# Substitutions in a nanobody directed at a Toxocara canis KH domain

A leucine near the end of a helix marks the site studied here on a KH domain-containing protein from Toxocara canis. It lies among other nonpolar side chains on a largely helical surface bordered by charged residues. The binder is a nanobody (VHH). All structures and outcomes below come from computation and have not been verified by experiment.

Target sequence: MSCTQVPDAIVGAVLGPKAKTLAEIQHLSGCKVEVHKRGAIAGQGNRLISLTGEADCIRNGRLMIEKVINDEQARRNQQAHHTRGSFL

Starting nanobody: QVQLQESGGGLVQPGGSLRLSCSASGSISSFLTMGWYRQALGKQRELVANIFSNGNTRYIDSVKGRFTISRDNAKNMVYLQMNSLKPEDTAVYFCNAYRRGPSPPFSFADYWGQGTQVTVSS

This is the structural model for those sequences.
């Protein structure tokens, strides 16, 4: 088992709509991924994510979660630029 | 859009070997994973093996030690070397690739080949 933390504001991207993104991560990586409820770790605005499975599967699951988080962060940065001063 | 095409299927005796190839019509470097699924008659399609963009591989238990997945980014090819084949390996084998969709919700988008038949029979 391996654990990581994700900012609470971003954790929704790991779930995706109707938890579809989470289901794809589990299918492609081969590990079980659980997003724990708030309060599983002492405050700090983060959510605990646990990965369970063989070491290679956990490594692949971490790769996929990291990709999702990085994409969401980039989207939010790009979106802020487009909405700020976009009409001249 | 990327097109995927499989080749290398056929009829082989138990204990034999086959090498499946998957040709992509464009660069495979953008895909997070590529892999092989199989579907036996009357069964649901199942993952056999996949390979991640960082080179990590995964196999289902029933093929570990017998099958090897590899990729050649320069040739835009993915391969499945199948050794020590058993009748239970008989199926249509499909090449598959995944990448993230370009817009919210950023779901994974998948691409599939048409399939190649592998038959293991004495």

Numbering is sequential along each chain rather than by an antibody scheme. Every substitution is made in the nanobody and compared with the parent sequence, the best design at that point.

## Trial 1: arginine 58 to phenylalanine

In predicted binding, arginine 58 to phenylalanine is a large step backward. This CDR2 arginine hydrogen-bonds to the backbone of target His27 and Leu28 and rests against Ser29 and Gly30, where the helix turns into a loop. A phenyl ring cannot donate those bonds, which may explain why the variant has no reliable pose. Arg58 stays.

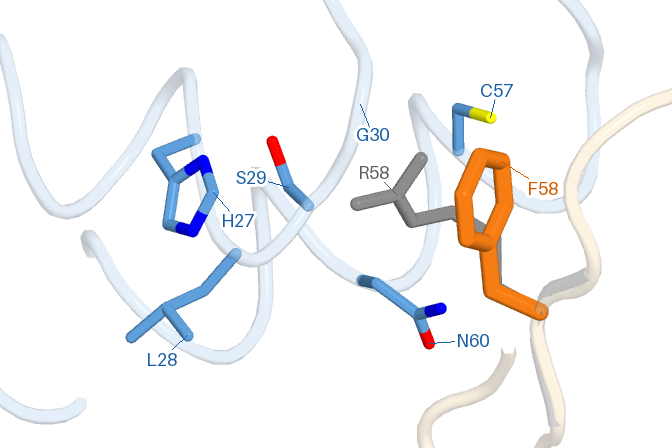
Arginine 58 to phenylalanine is overlaid on the parent pose near target His27 to Gly30, with the old side chain gray, the new one orange and target residues blue. These views use one predicted model apiece and draw its polar contacts as dashes; a bond that most other predictions lack is treated as absent in the text.

## Trial 2: phenylalanine 52 to valine

The phenylalanine 52 to valine variant is predicted to bind far more weakly than the parent. In CDR2, Phe52 covers target Leu28, Asn60, Leu63 and Met64, bridging two helices. Valine is probably too short to span this mostly nonpolar patch, and the complex becomes uncertain. Phe52 is kept.

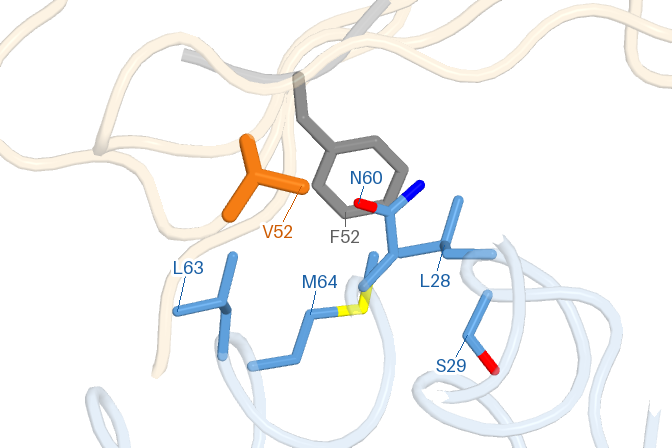
Phenylalanine 52 to valine is shown with target Leu28, Asn60, Leu63 and Met64.

## Trial 3: asparagine 56 to glutamate

Against the parent, asparagine 56 to glutamate is computed to be worse. The CDR2 asparagine hydrogen-bonds to target Asn60, whereas the variant cannot be placed with confidence. A longer, charged side chain may fit poorly here, and it is not adopted.

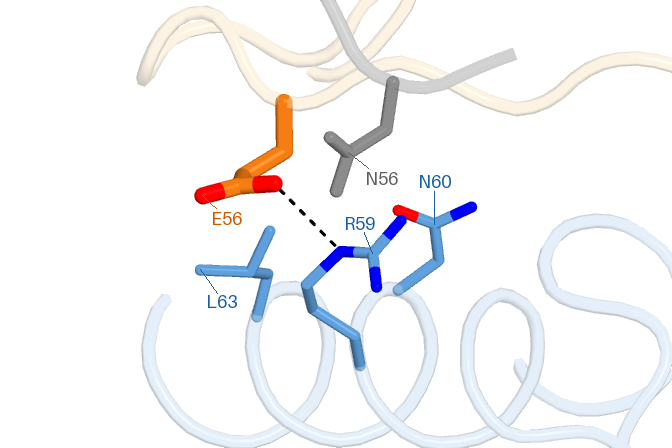
Asparagine 56 to glutamate is shown with target Arg59, Asn60 and Leu63.

## Trial 4: proline 105 to arginine

With proline 105 to arginine, the predicted interaction is essentially unaffected. The CDR3 proline touches target Pro17, while the arginine lies near the like charge of target Arg75. Binder Phe106 leaves Arg75, but binder Phe108 gains contact with target Ile25 and a backbone hydrogen bond to Glu24. These changes may offset one another, and the parent stands.

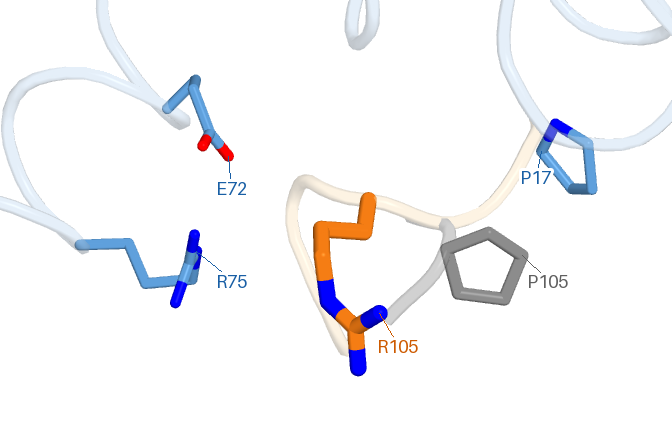
Proline 105 to arginine is shown with target Pro17, Glu72 and Arg75.

## Trial 5: phenylalanine 106 to aspartate

The model indicates that phenylalanine 106 to aspartate strengthens the interface. Phe106 in CDR3 lies against target Arg75, but the aspartate only grazes target Pro17 and Thr21. The benefit therefore seems indirect: binder Pro104 now meets Arg75, binder Ser107 hydrogen-bonds to target Glu24, and binder Leu32 reaches target Lys67. Asp106 enters the parent sequence.

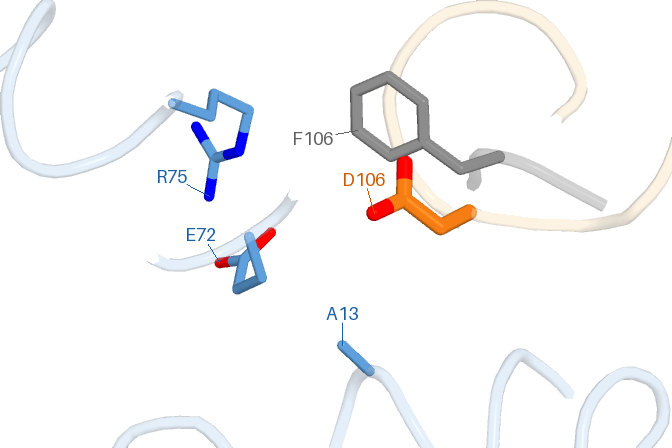
Phenylalanine 106 to aspartate is shown with target Ala13, Glu72 and Arg75.

## Trial 6: arginine 100 to glutamine

For modelled binding, arginine 100 to glutamine is a setback. Arg100 in CDR3 lies along target Lys67 and Val68 and forms a salt bridge with Asp71. Neutral glutamine touches Val68 and Asp71 but cannot form the ion pair. Binder Ser107 and Phe108 also lose their hydrogen bonds to target Glu24, although Phe108 gains contact with Thr21. Arg100 is retained.

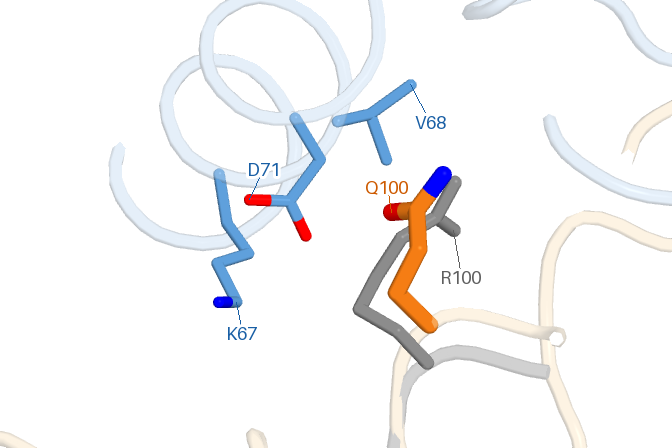
Arginine 100 to glutamine is shown with target Lys67, Val68 and Asp71.

## Trial 7: asparagine 56 to leucine

The asparagine 56 to leucine variant is expected to bind about as well as the parent. Here the asparagine hydrogen-bonds to target Asn60 and the backbone of target Asp56. Leucine, similar in size, instead nestles against both residues and Arg59, suggesting that packing can replace those bonds. The parent is unchanged.

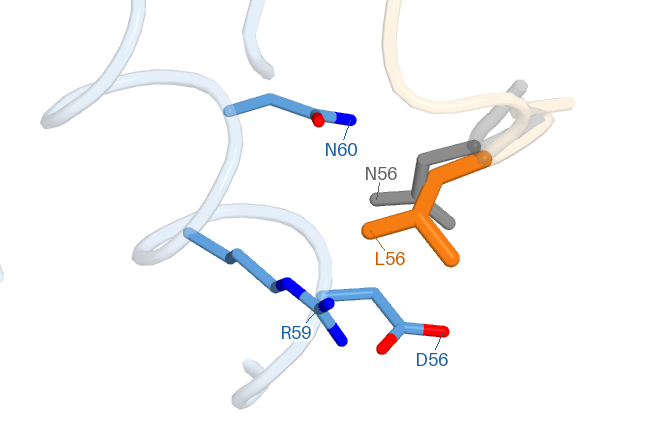
Asparagine 56 to leucine is shown with target Asp56, Arg59 and Asn60.

## Trial 8: arginine 58 to leucine

Relative to the parent, arginine 58 to leucine is predicted to be far worse. Like phenylalanine, leucine offers no side-chain donor to the backbone of target His27 and Leu28, and no dependable pose emerges. Nonpolar bulk seems a poor match for this helix end, and the substitution is dropped.

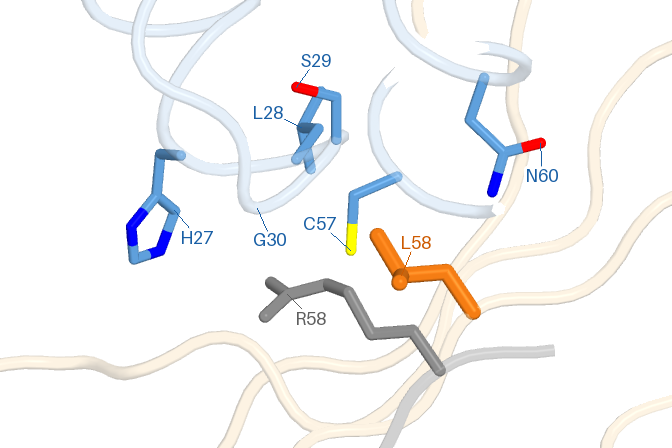
Arginine 58 to leucine is shown with target His27 to Gly30, Cys57 and Asn60.

## Trial 9: arginine 100 to lysine

With arginine 100 to lysine, the modelled interaction is strongly disfavoured. Lysine keeps the charge that pairs with target Asp71, yet the binding mode is unresolved. Arginine's reach and flat guanidinium group may matter, though the contacts do not explain why lysine fares worse than glutamine. Arg100 remains.

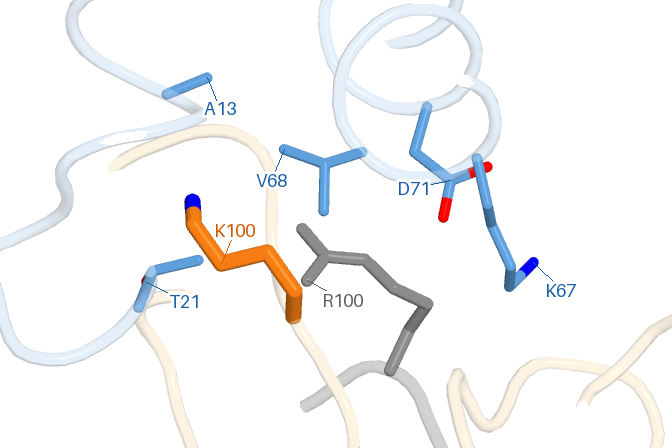
Arginine 100 to lysine is shown with target Thr21, Lys67, Val68 and Asp71.

## Trial 10: asparagine 56 to phenylalanine and arginine 58 to leucine

The model suggests that asparagine 56 to phenylalanine with arginine 58 to leucine greatly weakens the interface. Neither new side chain can reproduce the original hydrogen bonds to target Asp56, Asn60, His27 and Leu28, and the pose is uncertain. Leu58 alone has a similar outcome, so Phe56 cannot be judged. Neither is kept.

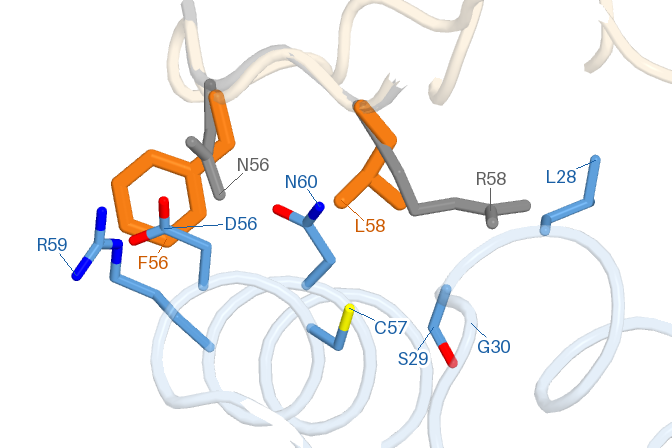
Asparagine 56 to phenylalanine and arginine 58 to leucine are overlaid on the parent pose near target Leu28 to Gly30, Asp56 and Asn60.

## Trial 11: arginine 58 to phenylalanine and phenylalanine 108 to arginine

In predicted binding, arginine 58 to phenylalanine with phenylalanine 108 to arginine is a major loss. Besides removing the Arg58 bonds, the pair puts a charge where the CDR3 ring contacts target Glu24, Ile25, Met64 and Val68. No convincing complex results, but the Phe58 seen in trial 1 could account for that alone. Both are discarded.

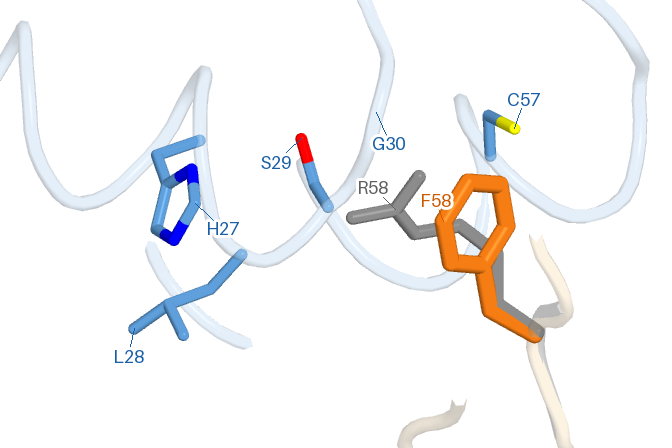
Arginine 58 to phenylalanine is overlaid on the parent pose near target His27 to Gly30 and Cys57.

## Trial 12: tyrosine 98 to tryptophan

The tyrosine 98 to tryptophan variant is predicted to be a stronger binder than the parent. The CDR3 tyrosine contacts only target Leu28. The larger indole also covers Met64 and Val68 and hydrogen-bonds to Glu24, a combination that appears to suit this nonpolar patch with an acidic edge. The pose shifts, bringing binder Leu47 onto target Leu28 and breaking the hydrogen bond from binder Tyr37 to target His27. Trp98 is carried forward.

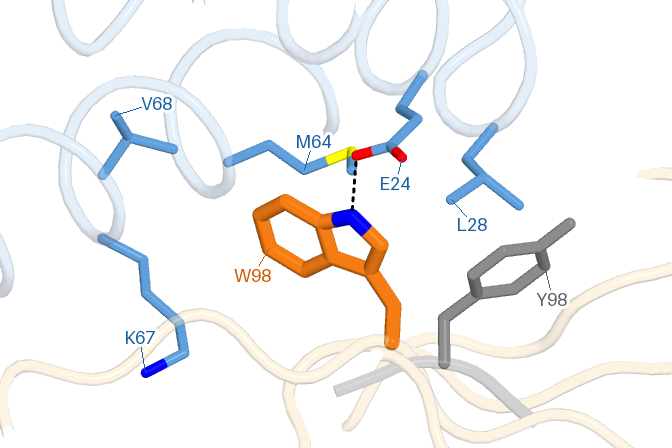
Tyrosine 98 to tryptophan is shown with target Glu24, Leu28, Met64 and Val68.

## Trial 13: asparagine 56 to glycine

Compared with the parent, asparagine 56 to glycine is computed to be much worse. The hydrogen bond to target Asn60 goes, and no stable placement is found. Unlike leucine, glycine supplies no packing in exchange, and it may also loosen CDR2. Asn56 stays.

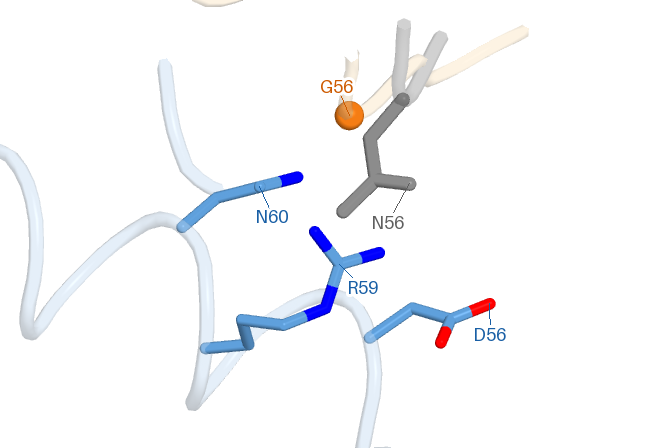
Asparagine 56 to glycine is shown with target Asp56, Arg59 and Asn60.

## Trial 14: tryptophan 98 to glutamine

With tryptophan 98 to glutamine, the predicted interaction is disfavoured. Glutamine keeps contact with target Leu28 but gives up Met64, Val68 and the hydrogen bond to Glu24. As the pose shifts, binder Tyr37 regains its bond to target His27, while binder Leu47 and Phe52 leave Leu28. The broad ring seems worth more than the recovered bond, and Trp98 is retained.

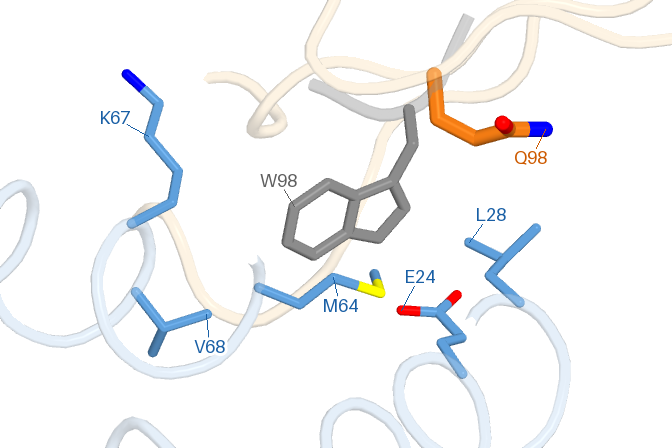
Tryptophan 98 to glutamine is shown with target Glu24, Leu28, Met64 and Val68.

## Trial 15: asparagine 54 to glycine and arginine 58 to lysine

The model indicates that asparagine 54 to glycine with arginine 58 to lysine severely weakens the interface. Asn54 in CDR2 only brushes target Arg59, Asn60 and Leu63, while Arg58 bonds to the target His27 backbone. The variant lacks a trustworthy pose. Lysine may not reproduce arginine's bonding geometry, or glycine may disturb the loop, and this trial cannot separate the two. The parent stands.

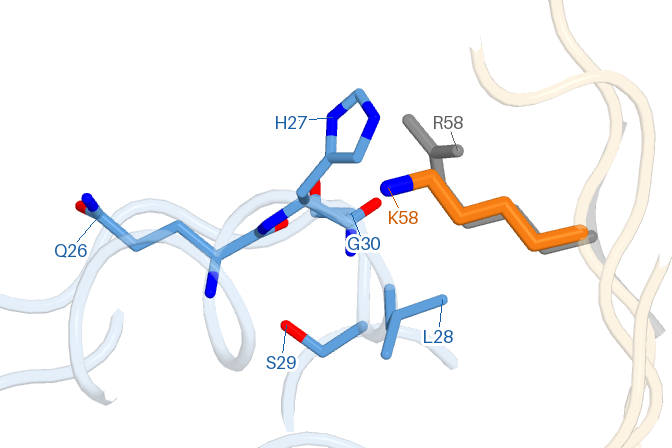
Arginine 58 to lysine is overlaid on the parent pose near target Gln26 to Gly30.

## Trial 16: leucine 32 to valine and serine 103 to histidine

In predicted binding, leucine 32 to valine with serine 103 to histidine is a large improvement. The smaller valine in CDR1 preserves leucine's contacts with target Leu63, Met64 and Lys67. In CDR3, where serine has no persistent partner, histidine rests against target Arg75. Binder Asn54 also settles onto target Leu63. A closer fit and the added ring contact may both help, but neither substitution is tested alone. Both are kept.

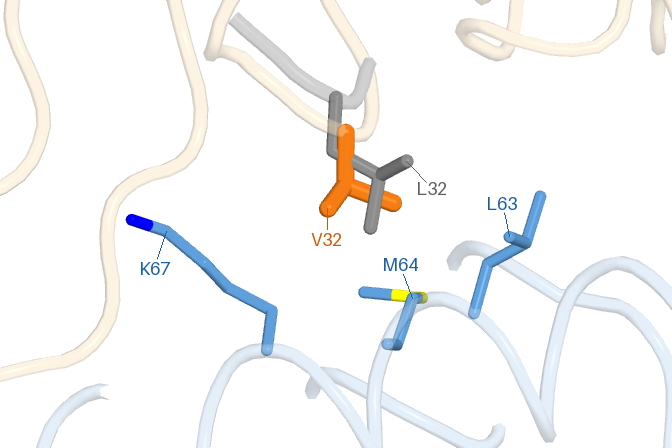
Leucine 32 to valine is shown with target Leu63, Met64 and Lys67.

## The resulting design

The best design carries Val32, Trp98, His103 and Asp106. It is predicted to bind far better than the starting nanobody, with a confidently modelled interface.

Final sequence: QVQLQESGGGLVQPGGSLRLSCSASGSISSFVTMGWYRQALGKQRELVANIFSNGNTRYIDSVKGRFTISRDNAKNMVYLQMNSLKPEDTAVYFCNAWRRGPHPPDSFADYWGQGTQVTVSS

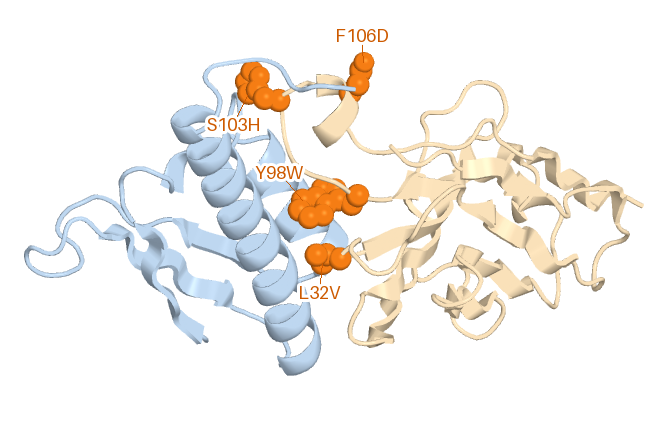
The final complex is shown with the target pale blue, the binder pale orange and the substituted side chains as orange spheres.

## What this target wants from a binder

The predictions favour large aromatic side chains over the target's nonpolar patch: Phe52 on Leu28 and Met64, and Trp98, which also reaches Val68 and bonds to Glu24. They favour arginine at binder position 58, donating hydrogen bonds to the target backbone from His27 to Ser29. Arginine is also preferred at position 100, although in the final model it lies against target Thr21 and Val68 without the earlier salt bridge.

Binder position 56 accepts a medium-sized neutral side chain, asparagine or leucine, beside target Asn60. At the margins, the predictions favour Val32 and His103 as a pair, and aspartate over phenylalanine at 106. They argue against valine at 52, glycine or glutamate at 56, nonpolar residues at 58, glutamine at 98, and glutamine or lysine at 100.